The target is the DUF192 domain-containing protein from Pseudidiomarina.

Target sequence: MKQGRFILRKSGRCIWREVKVMEYFPQRLVGMLYLRVASPQRAFWFPRCNAIHTWGMRFAIDVIGLDKQLRIATVVRNVQPAQVVRLAGVDSIIECEAGCPLPLETWIGDHLEFANKELCYE

Starting minibinder: GPEYLSEAAGRRSLDYFREQYEEVRAHYEEVRRTGAASEAILRIYEEALRALERLLSIPPGRVTRRDLRRLFERLVELAIRLEAQ

Every structure and outcome here is computed by a model, not measured in an experiment.

The first variant changes the binder's tyrosine 16 to leucine and alanine 79 to phenylalanine, and predicted binding is greatly reduced. In helix 1, Leu16 meets the same target residues as the tyrosine: Ala51, Ile52, His53 and Val84. In helix 3, Phe79 trades the alanine's contact with target Pro26 for Val30, Leu33 and Tyr34. Losing one ring or accommodating another may be costly, but the two effects cannot be separated.

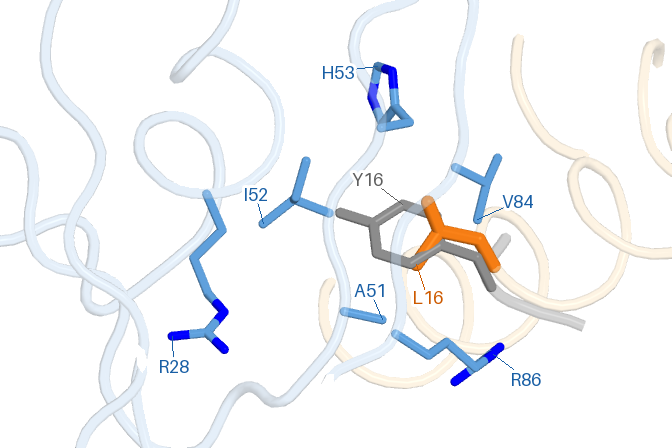
Tyrosine 16 to leucine near target Ala51, Ile52, His53 and Val84, with the old side chain gray, the new one orange and target residues blue. Each close-up shows one of several predicted models, with close polar atoms joined by dashes; some don't hold up in repeat predictions, and the text doesn't count them.

Mutating leucine 5 to valine, tyrosine 16 to tryptophan, glutamine 20 to glutamate and histidine 27 to phenylalanine gives a variant that ranks far worse. In the parent sequence, Leu5 lies in a loop against target Trp55, while helix 1 places Tyr16 by target His53, Gln20 by Leu29 and His27 by Tyr24. The model cannot place this variant reliably, so there are no new contacts to interpret.

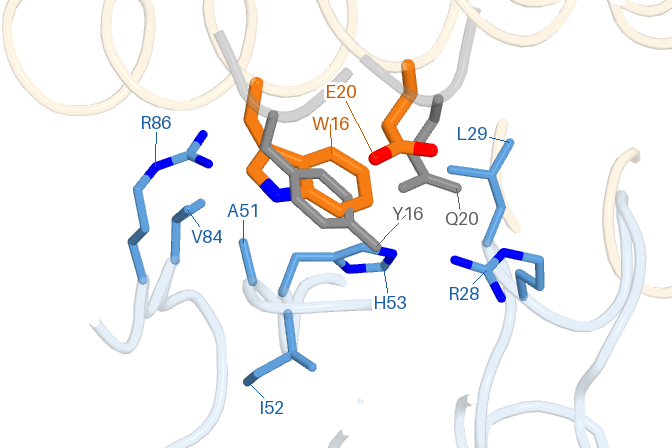
Tyrosine 16 to tryptophan and glutamine 20 to glutamate, with target Arg28, Leu29, His53 and Val84.

Changing arginine 12 to histidine and glutamate 83 to tyrosine is predicted to impair binding severely. Position 12, in helix 1, only grazes target Val84 with either side chain. At the end of helix 3, Tyr83 gives up the glutamate's hydrogen bond to target Tyr34, forms one to Gln27 and rests against Pro26, Gln27 and Tyr34. The broader contact brings no net benefit, perhaps because this site prefers a carboxylate.

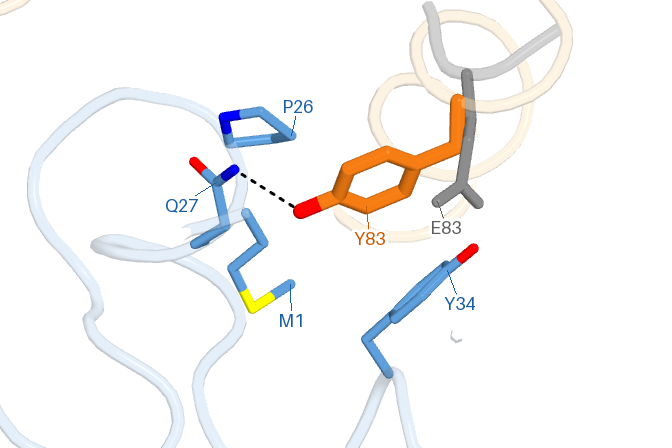
Glutamate 83 to tyrosine beside target Pro26, Gln27 and Tyr34.

With serine 13 to isoleucine alone, predicted binding is essentially unchanged. The serine in helix 1 just reaches target Trp55 and Val84, whereas isoleucine sits against both and against His53. A branched hydrophobic residue fits here without a clear gain, and the starting design remains the parent sequence.

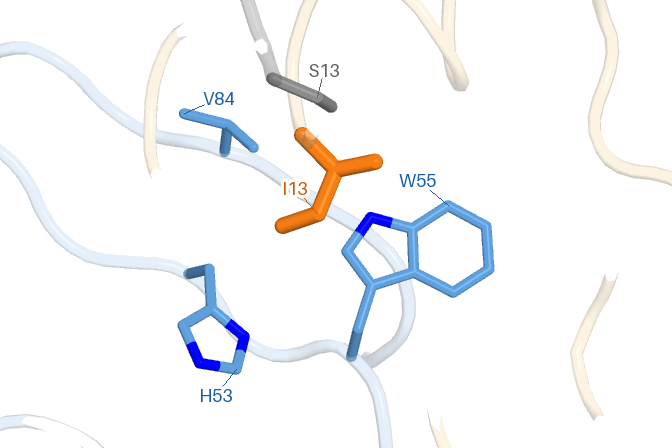
Serine 13 to isoleucine among target His53, Trp55 and Val84.

The variant with leucine 68 to threonine and leucine 75 to glutamine is much less likely to bind, by the model. These helix 3 leucines cover target Trp55 and Leu29, respectively, and without them no dependable complex emerges. Polar side chains are plausibly poor partners for those hydrophobic surfaces, though either mutation could be responsible.

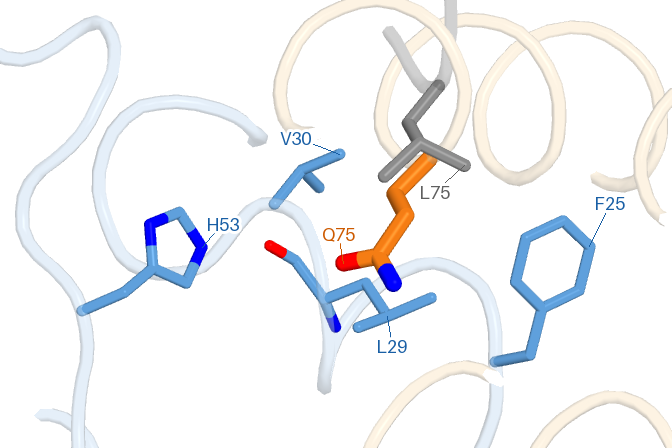
Leucine 75 to glutamine, overlaid on the parent sequence's pose, with target Phe25, Leu29, Val30 and His53.

Next come leucine 5 to tyrosine, arginine 12 to valine, glutamate 23 to histidine and phenylalanine 72 to leucine, which together score below the parent sequence. The binder shifts on the target. Tyr5 leaves target Trp55 for a backbone hydrogen bond with Val84, Val12 skims Trp55, and His23 meets Phe25 in place of the glutamate's salt bridge to Arg28. In helix 3, Leu72 keeps target His53 and Trp55 but exchanges Val30 and Gly56 for Leu33. With the whole pose moving, no single mutation can be blamed.

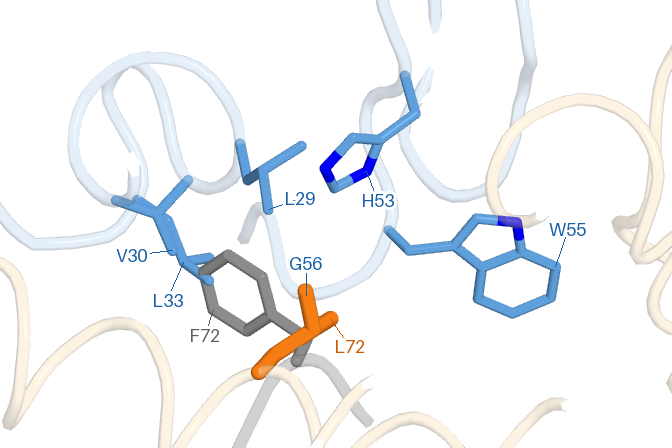
Phenylalanine 72 to leucine, with target Val30, Leu33, His53, Trp55 and Gly56.

When arginine 12 to glutamate accompanies phenylalanine 72 to leucine, predicted binding is improved. Glu12 settles against target Val84, which the arginine hardly reached, and Leu72 again meets target Leu33, His53 and Trp55. Leucine may fit this hydrophobic patch better, or an acid may suit the neighborhood of target Arg86. Neither mutation is isolated, and both enter the parent sequence.

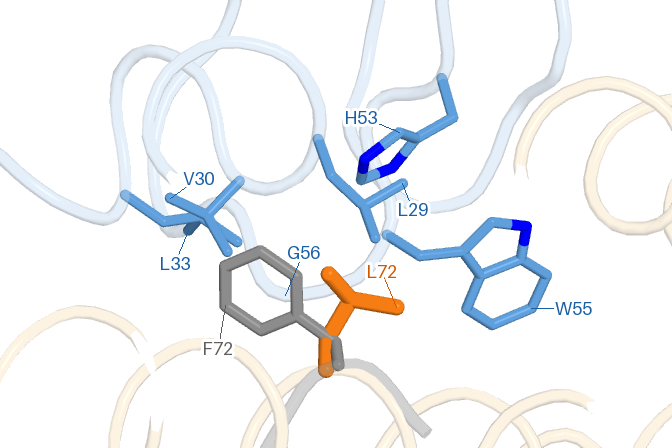
Phenylalanine 72 to leucine near target Leu33, His53 and Trp55.

Serine 13 to phenylalanine with glutamate 83 to leucine ranks far worse. Phe13 spreads over target Trp55, Ala82, Gln83 and Val84, while Leu83 still touches target Tyr34 but cannot hydrogen bond to it. Crowding at the first site and a lost polar interaction at the second are both plausible costs.

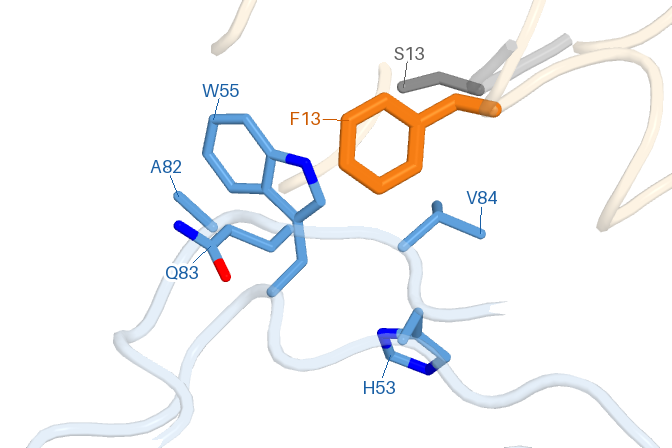
Serine 13 to phenylalanine beside target Trp55, Ala82, Gln83 and Val84.

A variant combining leucine 5 to tyrosine, serine 13 to phenylalanine, tyrosine 16 to phenylalanine and histidine 27 to glutamine scores far below the parent sequence. Tyr5 keeps target Trp55, Phe13 leans on target Val84, and Phe16 retains the tyrosine's partners. Gln27 loosens the histidine's contact with target Tyr24. These modest changes do not readily explain so large a drop.

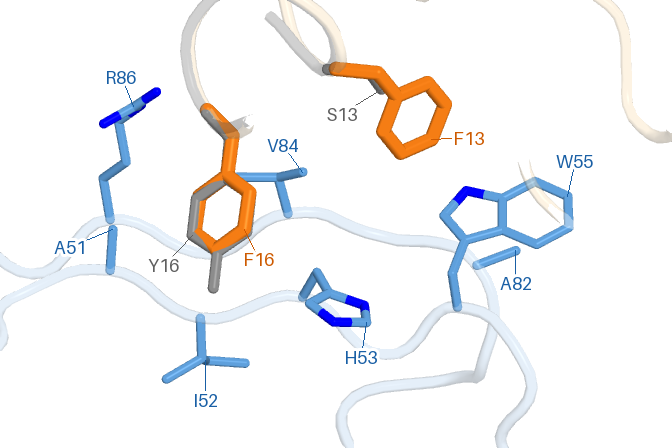
Tyrosine 16 to phenylalanine and serine 13 to phenylalanine, with target Ala51, Ile52, His53, Trp55 and Val84.

Changing isoleucine 44 to serine and leucine 68 to alanine sharply reduces predicted binding. In helix 2, Ser44 loses the isoleucine's light touch on target Phe25. Ala68 still reaches target Trp55, but offers its ring much less surface. Helix 1 also lets go of target Tyr24 and Arg28, which suggests that trimming these hydrophobic residues disturbs how the binder sits.

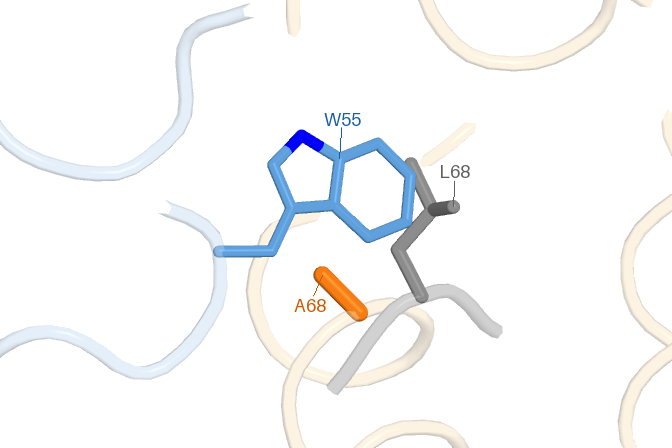
Leucine 68 to alanine next to target Trp55.

Leucine 75 to lysine plus glutamate 83 to leucine is predicted to impair binding greatly. The mutations put a charge where leucine met target Leu29 and remove the hydrogen bond to target Tyr34. The resulting pose is too uncertain to read, as it was when position 75 became glutamine, although neither substitution is tested alone.

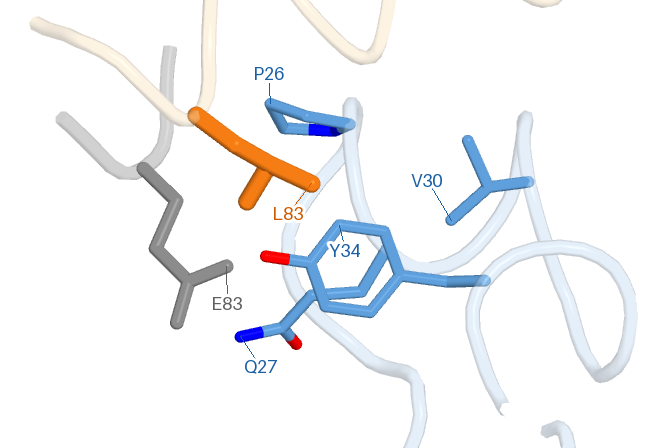
Glutamate 83 to leucine, with target Pro26, Gln27, Val30 and Tyr34.

On its own, serine 13 to tyrosine ranks far worse. The ring contacts target Trp55 and Val84, and the tyrosine hydrogen bonds to the backbone of target Ala82 and Gln83. Meanwhile, binder Leu5 loses target Trp55 and binder Phe17 loses target Leu29. Since isoleucine is tolerated and both phenylalanine variants fare badly, an aromatic ring is probably too bulky here, even when it makes new hydrogen bonds.

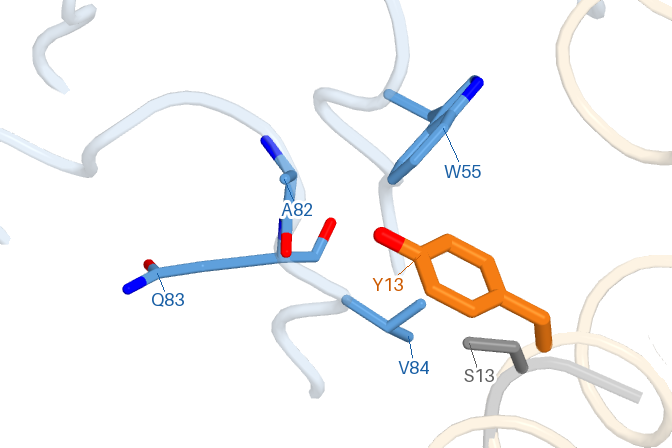
Serine 13 to tyrosine beside target Trp55, Ala82, Gln83 and Val84.

The single mutation leucine 82 to phenylalanine is predicted to improve binding. Near the end of helix 3, both side chains lie against target Phe25 and Pro26, but a flat ring probably complements these aromatic and proline rings better. Binder Ile44 also closes on target Phe25, and binder Ala79 on target Val30. Phe82 joins the parent sequence.

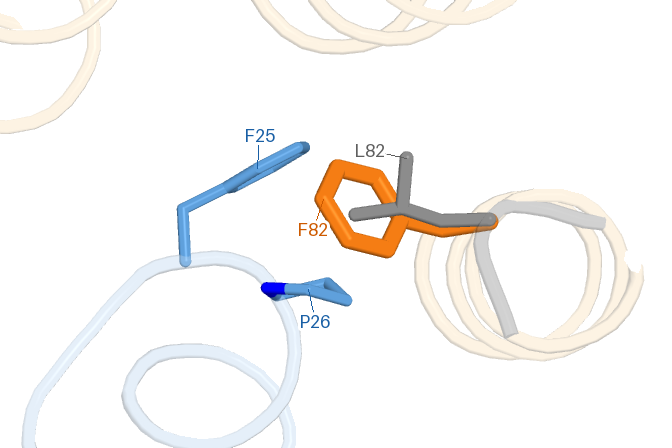
Leucine 82 to phenylalanine against target Phe25 and Pro26.

With glutamate 23 to arginine and phenylalanine 82 to valine, the binder is far less likely to bind, by the model. Arg23 replaces the salt bridge to target Arg28 with a nearby like charge. The short Val82 keeps target Pro26 but no longer reaches Phe25. Repulsion and lost hydrophobic coverage could each contribute.

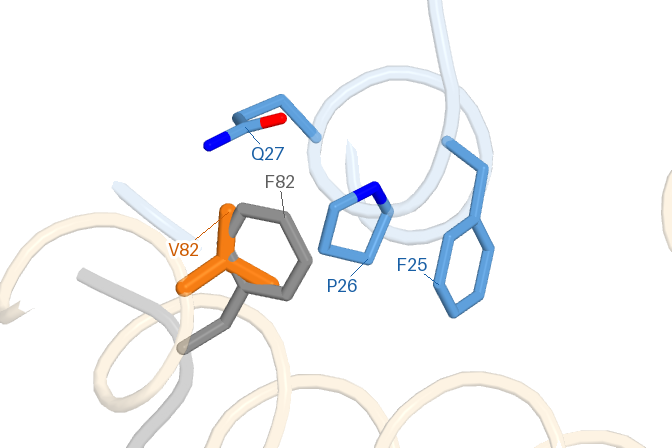
Phenylalanine 82 to valine near target Phe25, Pro26 and Gln27.

Predicted binding is also greatly reduced by leucine 5 to arginine, glutamate 12 to arginine, glutamate 23 to lysine and glutamate 83 to phenylalanine. Arg5 and Lys23 lose their hold on target Trp55 and Arg28, respectively, and Arg12 only brushes target Val84 and Arg86. Phe83 touches target Gln27 and Tyr34 without the glutamate's hydrogen bond to Gln27. The added positive charge likely suits this arginine-bearing surface poorly.

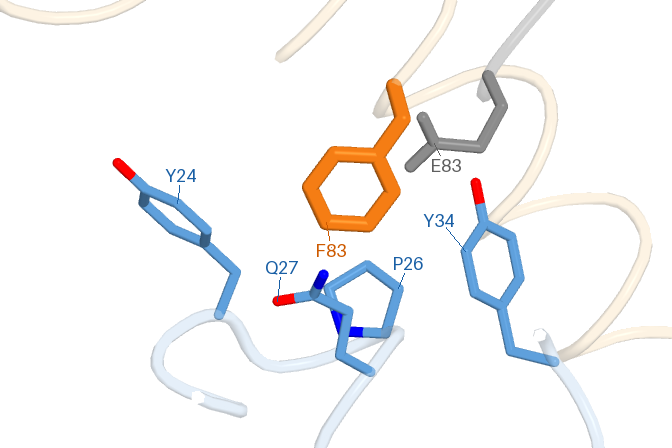
Glutamate 83 to phenylalanine, with target Pro26, Gln27 and Tyr34.

The variant carrying serine 13 to isoleucine, valine 24 to alanine, valine 31 to leucine and alanine 48 to glutamine scores above the parent sequence. Ile13 rests on target Trp55, Ala24 keeps the valine's contact with target Phe25, and position 31 stays clear of the target. From helix 2, Gln48 extends beyond target Phe25 to Pro26 and Leu29. Binder Glu23 and His27 now touch Phe25 too, and Glu23 gives up its salt bridge to target Arg28, so that bridge appears dispensable. A better fit around Phe25 is a reasonable explanation, but the credit belongs to the set, and all four mutations are carried forward.

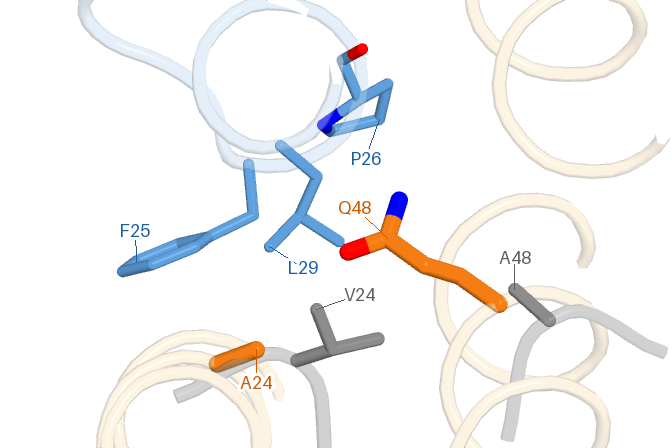
Alanine 48 to glutamine and valine 24 to alanine around target Phe25, Pro26 and Leu29.

Mutating glutamate 23 to isoleucine, alanine 24 to leucine, valine 76 to lysine and glutamate 83 to tyrosine gives a far worse ranking. Ile23 and Leu24 still meet target Phe25, but binder His27 loses that contact and binder Tyr45 loses its hydrogen bond to the Phe25 backbone, possibly through crowding. In helix 3, Lys76 only grazes target Val30, Leu33 and Tyr34, which the valine covered. Tyr83 keeps a hydrogen bond to target Gln27 but lacks the one to Tyr34 and the salt bridge to Lys20 that glutamate makes in this parent sequence.

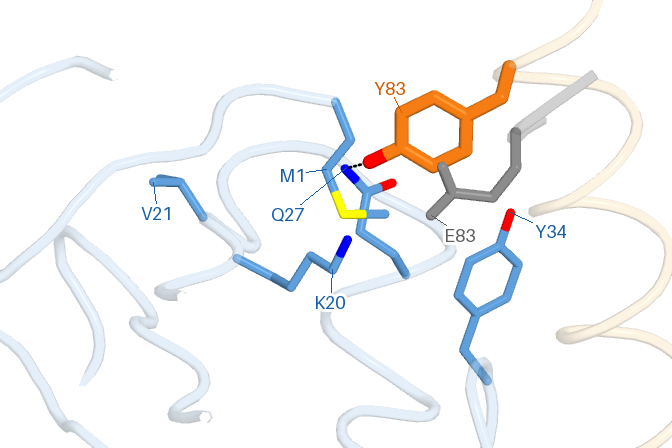
Glutamate 83 to tyrosine among target Met1, Lys20, Gln27 and Tyr34.

Isoleucine 13 to valine with glutamate 19 to alanine leaves predicted binding about the same, and the parent sequence is retained. Val13 preserves the contact with target Trp55. Ala19, in helix 1, drops the salt bridge to target Arg86, which suggests that this ion pair contributes little.

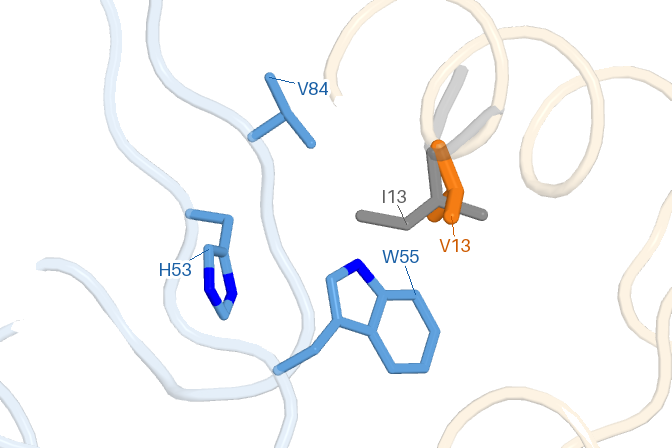
Isoleucine 13 to valine near target His53, Trp55 and Val84.

By itself, glutamate 83 to leucine is predicted to impair binding. Leucine keeps only the contact with target Met1, losing the salt bridge to Lys20 and the hydrogen bonds to Gln27 and Tyr34. This isolated mutation supports the inference that the carboxylate matters, and every other variant that replaces it also ranks worse.

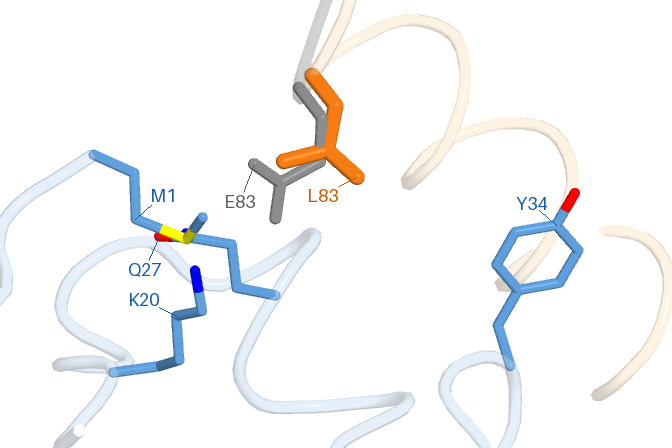
Glutamate 83 to leucine, with target Met1, Lys20, Gln27 and Tyr34.

The best design carries arginine 12 to glutamate, serine 13 to isoleucine, valine 24 to alanine, valine 31 to leucine, alanine 48 to glutamine, phenylalanine 72 to leucine and leucine 82 to phenylalanine. It ranks far better than the starting design, and its interface is predicted with confidence.

Final sequence: GPEYLSEAAGREILDYFREQYEEARAHYEELRRTGAASEAILRIYEEQLRALERLLSIPPGRVTRRDLRRLLERLVELAIRFEAQ

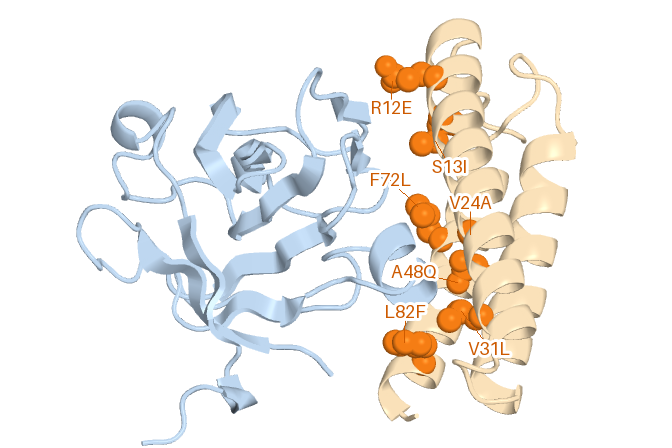
The final complex, with the target pale blue, the binder pale orange and side chains that differ from the start as orange spheres.

The predictions favor a binder that covers the target's hydrophobic surface from Phe25 and Pro26, through Leu29, Val30 and Leu33, to His53 and Trp55. Single mutations give the clearest guidance: phenylalanine at binder position 82 by target Pro26, glutamate at 83 for target Lys20, Gln27 and Tyr34, and a small or branched residue at 13 by target Trp55.

Evidence from combined mutations supports aliphatic side chains at binder positions 5, 44, 68, 72, 75 and 76, tyrosine at 16 against the target strand bearing His53, and glutamate at 12. It also supports alanine at 24 together with glutamine at 48 around target Phe25.

The predictions disfavor aromatic rings at binder position 13, hydrophobic replacements for Glu83, polar or shortened side chains at 68 and 75, and added positive charge near target Arg28 and Arg86. Salt bridges to those arginines appear optional, and extra contacts alone do not ensure better predicted binding.